Substitutions in a minibinder against bacterial E2 family protein E

The target was E2 family protein E, from Bacteria.

Target sequence: MTLRRQFDLLPVDHEFLDEYGLSWETIVDGSQWVLIHDLPTPHGYNHTRVTAAIRIETGYPNTELNMVYFFPALARIDGKPIGATEAQQALDGKTYQRWSRHRTGENPWKIGRDHLGTHVILIEDWLEREFEKCPLA

Starting binder sequence: DDDDDRDDDFRLILRAIRLLRRLLRRVRMGGDDDDSPRDIRRIRAIRRFIKRLFDEMASENGKDDRFDEAKKLYDEVDDDVDNLDRRDLKPDPS

Co-folded model of the target and the binder:
């Protein structure tokens, strides 16, 4: 099984993904996407592992990365909704769940500092924070 | 401005330390499952990433008390990562 490499990442991003240690791909499907496979999820979600997809924006790294897209779709095991996850994205022959999360005034995208790796860390934090803000029943 | 930049770095570092603690907990509780080697690699990558952020911040912000607090938290987790490496230096032959 061959991992797809359909566009070049920045050297710092390629190095981060290799060191991070999950299988990853770069694909072109309307946009340029990074797929990170078998990402473990915290306790409380309906799946223990997901693929996380990240759209590489035109102008990145001078343009911020936004949101994350999961397959299969994540839901809480207690049935409570996860905010701003109702949108869907057709991608790689699958229907990904979009998590609409953005940089804020407290954590703005900083050109020269922020890269794919900082966004991946933020995604992991978004997954954890769901249960901090709304504890599992 | 420079103060805002320092605040953002601090929050990013704390998020990364929190993640690292949770990954370490998962490895410690997971026993012999197939995911431990991948989690250990992620732990090492995140530690290296945090150290790079500290080095960048230290050159800009060496007197910030929040930076000192984050450093203490990181040192605790860094010790835990080192202990994990020693535990996993001699895996079972297979």
């Amino acid at each position: 099984m061959t991992l797809r490499r359909q566009f070049d990442l920045l050297p710092v991003d390629h190095e981060f993904l290799d060191e991070y240690g999950l299988s990853w791909e770069t694909i072109v499907d309307g946009s340029q996407w990074v797929l990170i496979h078998d990402l473990p999820t915290p306790h409380g979600y309906n799946h223990t592992r997901v693929t996380a997809a990240i759209r590489i924006e035109t102008g990145y790294p001078n343009t911020e990365l936004n949101m994350v897209y999961f397959f299969p779709a994540l839901a809480r095991i207690d049935g409570k909704p996860i905010g701003a996850t109702e949108a869907q994205q057709a991608l790689d022959g699958k229907t990904y769940q979009r998590w609409s999360r953005h940089r804020t005034g407290e954590n703005p995208w900083k050109i020269g500092r922020d890269h794919l790796g900082t966004h991946v860390i933020l995604i992991e934090d978004w997954l954890e924070r769901e249960f901090e803000k709304c504890p599992l029943a | 401005d420079d103060d805002d930049d320092r605040d953002d770095d601090f929050r990013l570092i704390l998020r990364a330390i929190r993640l690292l603690r949770r990954l370490l907990r998962r490895v410690r509780m997971g026993g012999d499952d197939d995911d431990s080697p991948r989690d250990i690699r992620r732990i090492r990558a995140i530690r290296r990433f945090i150290k790079r952020l500290f080095d960048e911040m230290a050159s800009e912000n060496g007197k910030d008390d929040r930076f000192d607090e984050a450093k203490k938290l990181y040192d605790e987790v860094d010790d835990d990562v080192d202990n994990l490496d020693r535990r996993d230096l001699k895996p079972d032959p297979s």

Every structure and binding outcome described here was predicted by computation rather than measured.

The first mutant was R15K, in binder helix 1, where the arginine lay against target L122 and formed a salt bridge with D125, close to the like-charged R129. Against the target, R15K made for a better predicted binder and became the working design. Lysine kept the same partners, so its own contacts did not explain the gain. Elsewhere, binder R22 reached target E132 and binder R26 paired with E128, which may have helped, although binder R41 lost a backbone hydrogen bond to target D18.

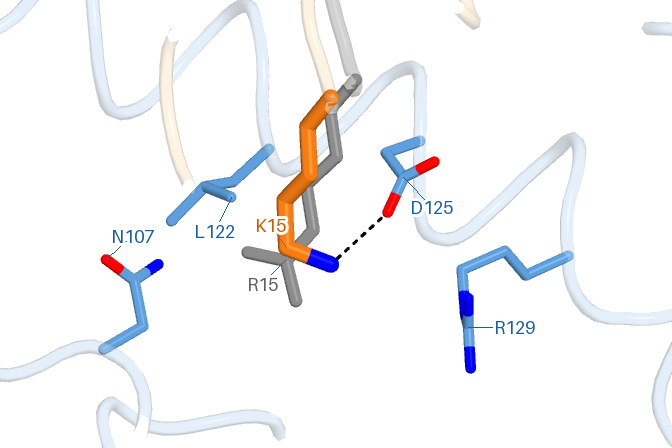
R15K (old side chain gray, new one orange) is shown with target N107, L122, D125 and R129 in blue. Throughout, dashed lines are the polar contacts of just the one model drawn; the text counts only contacts that most of the models share.

L12E replaced a helix 1 leucine that rested on target T118 and L122. The substitution was a predicted loss for binding and was dropped. The mutant could not be placed confidently on the target, possibly because a charged carboxylate was a poor match for this partly nonpolar patch.

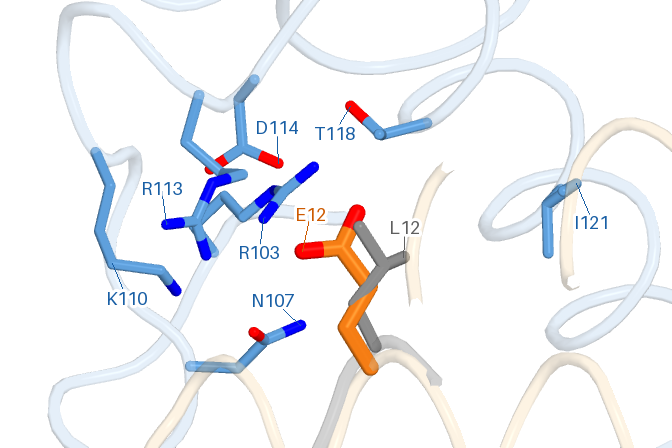
L12E is shown with target residues including K110, R113, D114, T118 and I121.

A16L enlarged a helix 1 alanine that only grazed target I121. The computed verdict was an impaired binder, and alanine stayed. Leucine did pack against I121, but binder L12 lost target T118 and binder K15 lost L122, suggesting that the extra bulk displaced its neighbors.

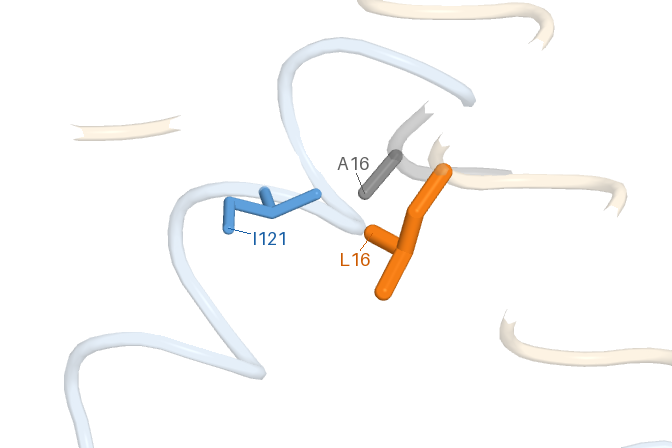
A16L is shown with target I121.

A45L enlarged an alanine in helix 2 that sat against target E19 and Y20. Its predicted affinity was lower than that of the working design. No reliable binding arrangement emerged, and a plausible reading was that this spot had room only for a small side chain.

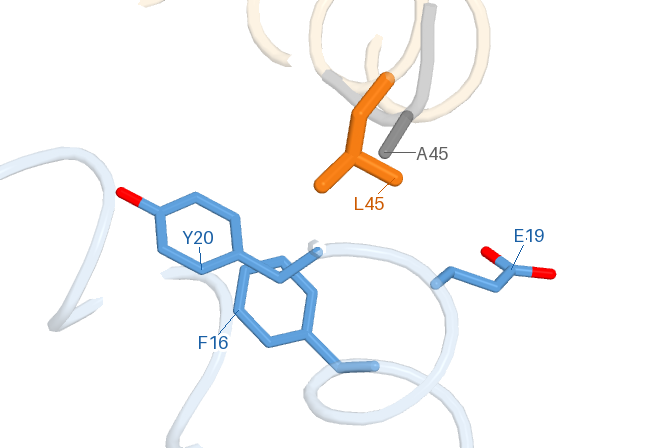
A45L is shown with target F16, E19 and Y20.

R42S shortened a helix 2 arginine that lay along target Y20, L22 and P40 and formed a salt bridge with E124. The substitution made for a far worse predicted binder, whose position on the target was uncertain. Serine presumably could supply neither the long packing surface nor the charge.

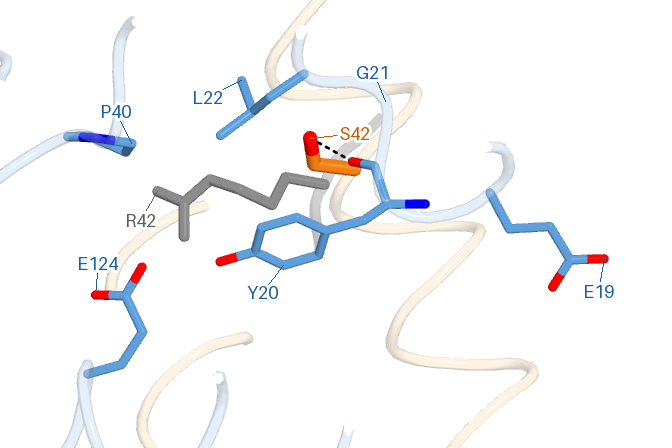
R42S is shown with target residues including Y20, L22, P40 and E124.

R42K kept a positive charge at the same site, where arginine contacted target Y20, L22, P40 and E124. It counted as a loss for predicted binding, though a smaller one than R42S, and arginine was retained. This complex was also poorly defined. Charge alone seemed insufficient, and the reach and flat guanidinium group of arginine may have allowed it to pack and pair at once.

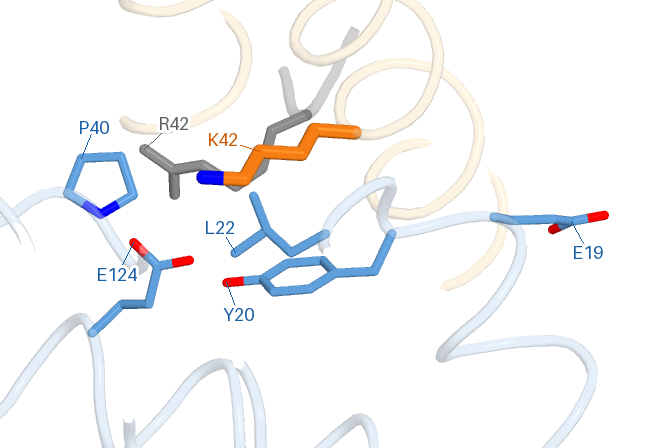
R42K is shown with target E19, Y20, L22, P40 and E124.

R48M removed the charge from a helix 2 residue that made only marginal contact with target E19 in the working design. The mutant was computed to be an impaired binder and had no dependable placement. So faint a contact explained little, although attraction to the acidic E19 may have mattered.

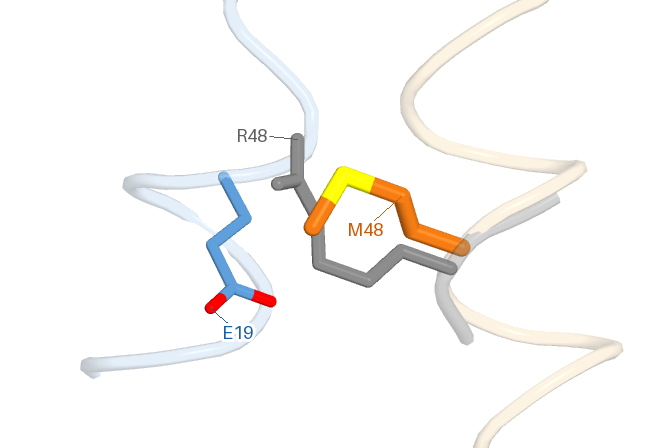
R48M is shown with target E19.

L19H altered a helix 1 leucine that packed against target E124. Its expected affinity was far below that of the working design, and leucine was kept. The binding geometry was left unresolved. Leucine probably covered the nonpolar stem of the glutamate and the surrounding helix surface in a way that a rigid, polar ring could not.

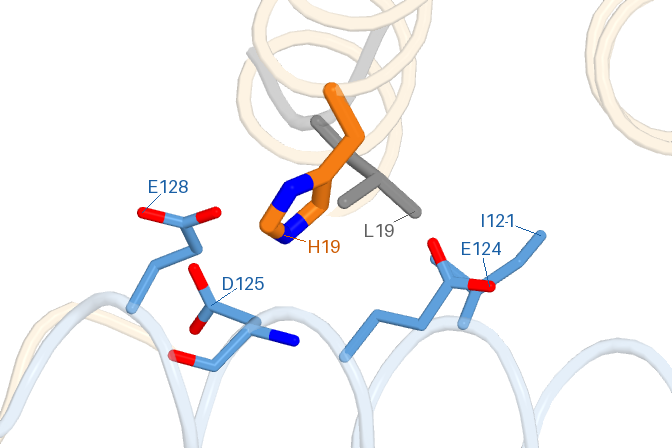
L19H is shown with target I121, E124, D125 and E128.

R41S shortened a helix 2 arginine that rested on target G21. The result was a better predicted binder, and R15K+R41S became the working design. Serine hydrogen-bonded to the backbone of target Y20. Binder A16 now packed on target I121, and binder R38 on D38 and P40, while some contacts of binder R22, D35 and I46 lapsed. A small polar residue may have let the helix settle closer to the target backbone.

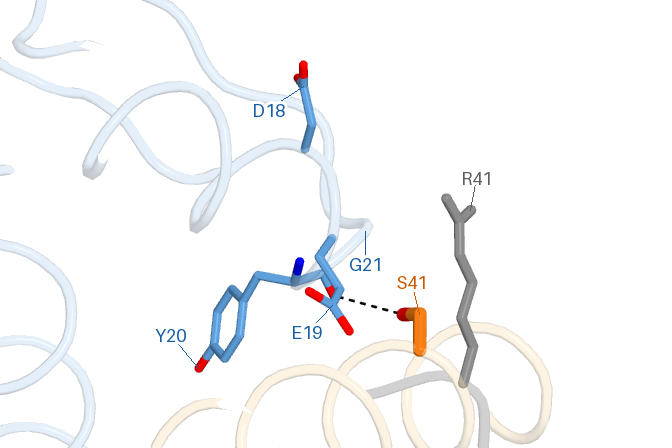
R41S is shown with target D18, E19, Y20 and G21.

S41K put a long, basic side chain in place of the serine bonded to the target Y20 backbone. This was a predicted loss for binding, so serine stayed. Lysine merely brushed target E19, Y20 and G21, and binder R38 came away from target L22, D38 and P40. A new salt bridge between binder R52 and target E19 apparently did not make up for this.

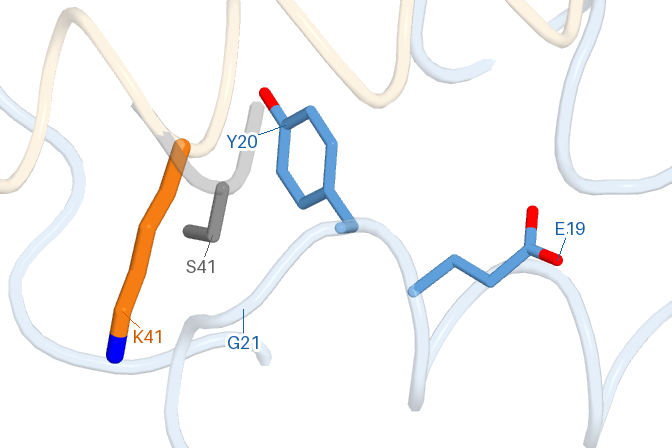
S41K is shown with target E19, Y20 and G21.

D34H changed a binder loop aspartate at the fringe of target R49. The verdict from the prediction was an impaired binder. Histidine found no lasting partner, binder R38 lost target P40, and binder S41 lost its hydrogen bond. The aspartate may have contributed a distant attraction to R49 or steadied the start of helix 2.

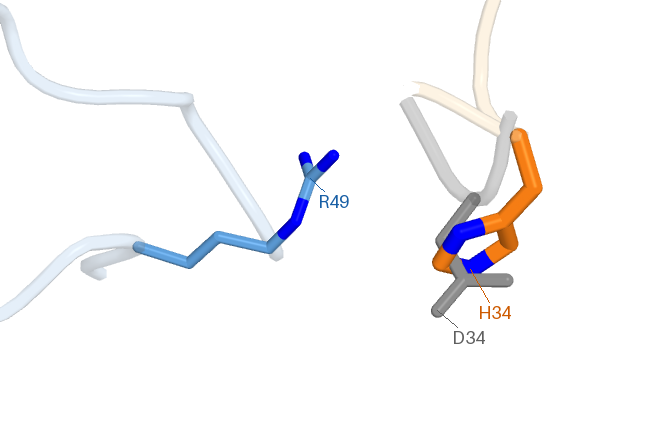
D34H is shown with target R49.

R44E reversed the charge of a helix 2 residue with no persistent target contact. Its modelled affinity was lower than that of the working design. Glutamate made no stable contact either, and binder R48 stopped packing on target E19. Direct contacts hardly accounted for the result, but added negative charge near an acidic surface may have been unfavorable.

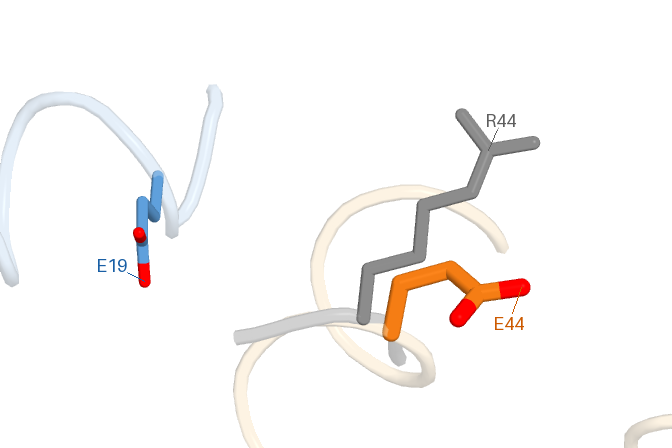
R44E is shown with target E19.

F49V reduced a helix 2 phenylalanine that lay across target G117, T118 and I121. Against the target, it made for a far better predicted binder, and R15K+R41S+F49V became the working design. Valine packed against target F16 and I121. Binder A45 also reached F16 and binder I46 gained I121, although binder L12 lost T118. The aromatic ring had probably been too bulky to let helix 2 seat fully on this hydrophobic patch.

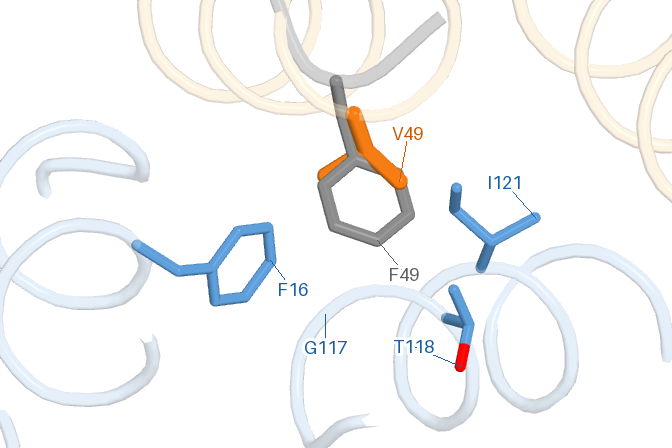
F49V is shown with target F16, G117, T118 and I121.

I46V trimmed a helix 2 isoleucine in contact with target I121. It was roughly neutral for predicted binding and was not carried forward. Valine still reached I121, which suggested that either branched side chain sufficed, although the salt bridge from binder R26 to target E128 disappeared.

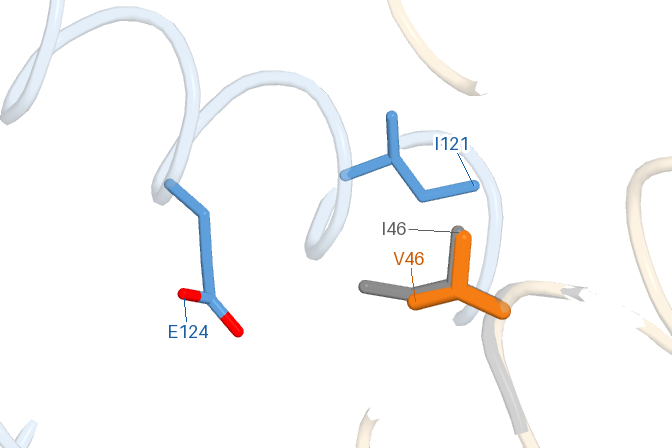
I46V is shown with target I121 and E124.

D35T replaced a helix 2 aspartate that touched target P40 and formed a salt bridge with R49. The computed verdict was an essentially equivalent binder, and the working design was unchanged. Threonine had no consistent target contact, and binder S41 lost its hydrogen bond to target Y20. Neither the salt bridge nor that bond therefore appeared indispensable.

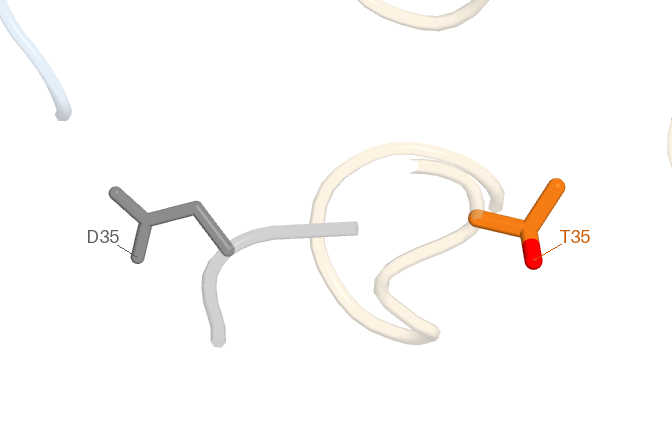
D35T is shown with the old binder laid onto the new pose, and no target residue is near enough to be drawn.

S41E introduced an acid in place of the serine that bonded to the target Y20 backbone. Its predicted affinity fell below that of the working design, and serine was retained. Glutamate rested on target G21 without that bond, and binder D5 lost a backbone hydrogen bond to target K110. Since arginine, lysine and glutamate all fared worse than serine, size seemed more important here than the sign of the charge.

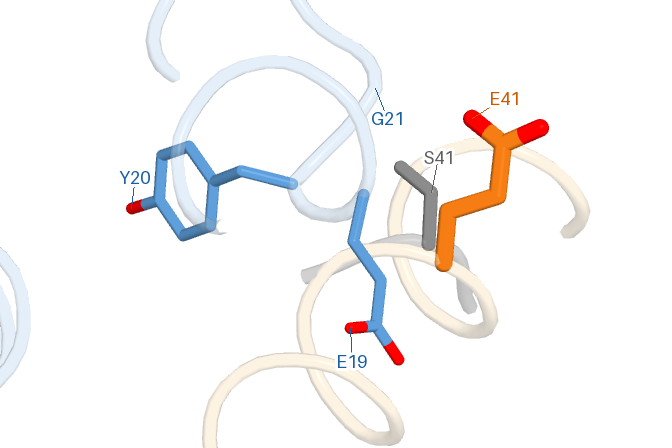
S41E is shown with target E19, Y20 and G21.

The best design overall was R15K+R41S+F49V. It was predicted to bind far better than the starting design, and its interface was modelled with confidence.

Final binder sequence: DDDDDRDDDFRLILKAIRLLRRLLRRVRMGGDDDDSPRDISRIRAIRRVIKRLFDEMASENGKDDRFDEAKKLYDEVDDDVDNLDRRDLKPDPS

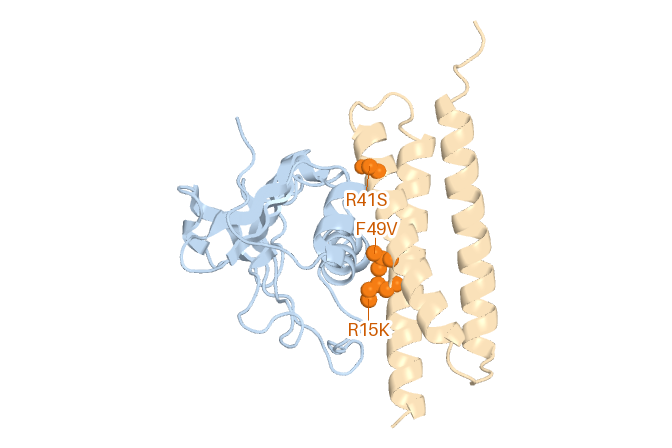
The final complex is shown with the target in pale blue, the binder in pale orange and the side chains that differ from the start as orange spheres.

Taken together, the predictions favored compact nonpolar residues facing target F16, Y20 and I121: valine at binder position 49, alanine at 16 and 45, and isoleucine or valine at 46. They preferred leucine to the polar replacements tried at 12 and 19, and serine at 41 beside the target Y20 backbone. Around this core, the acidic target surface was best matched by basic binder residues, notably R42 against target E124, K15 against D125 and R48 near E19. Binder R22 and R26 also paired with target acids, and binder D9 with target K110 and R113, but these positions were not varied. At the edge, binder position 35 tolerated threonine, whereas D34 and R44 were better left alone. The predictions argued against extra bulk at binder positions 16, 45 and 49, long charged side chains at 41, loss of positive charge at 44 or 48, and replacement of R42, even by lysine.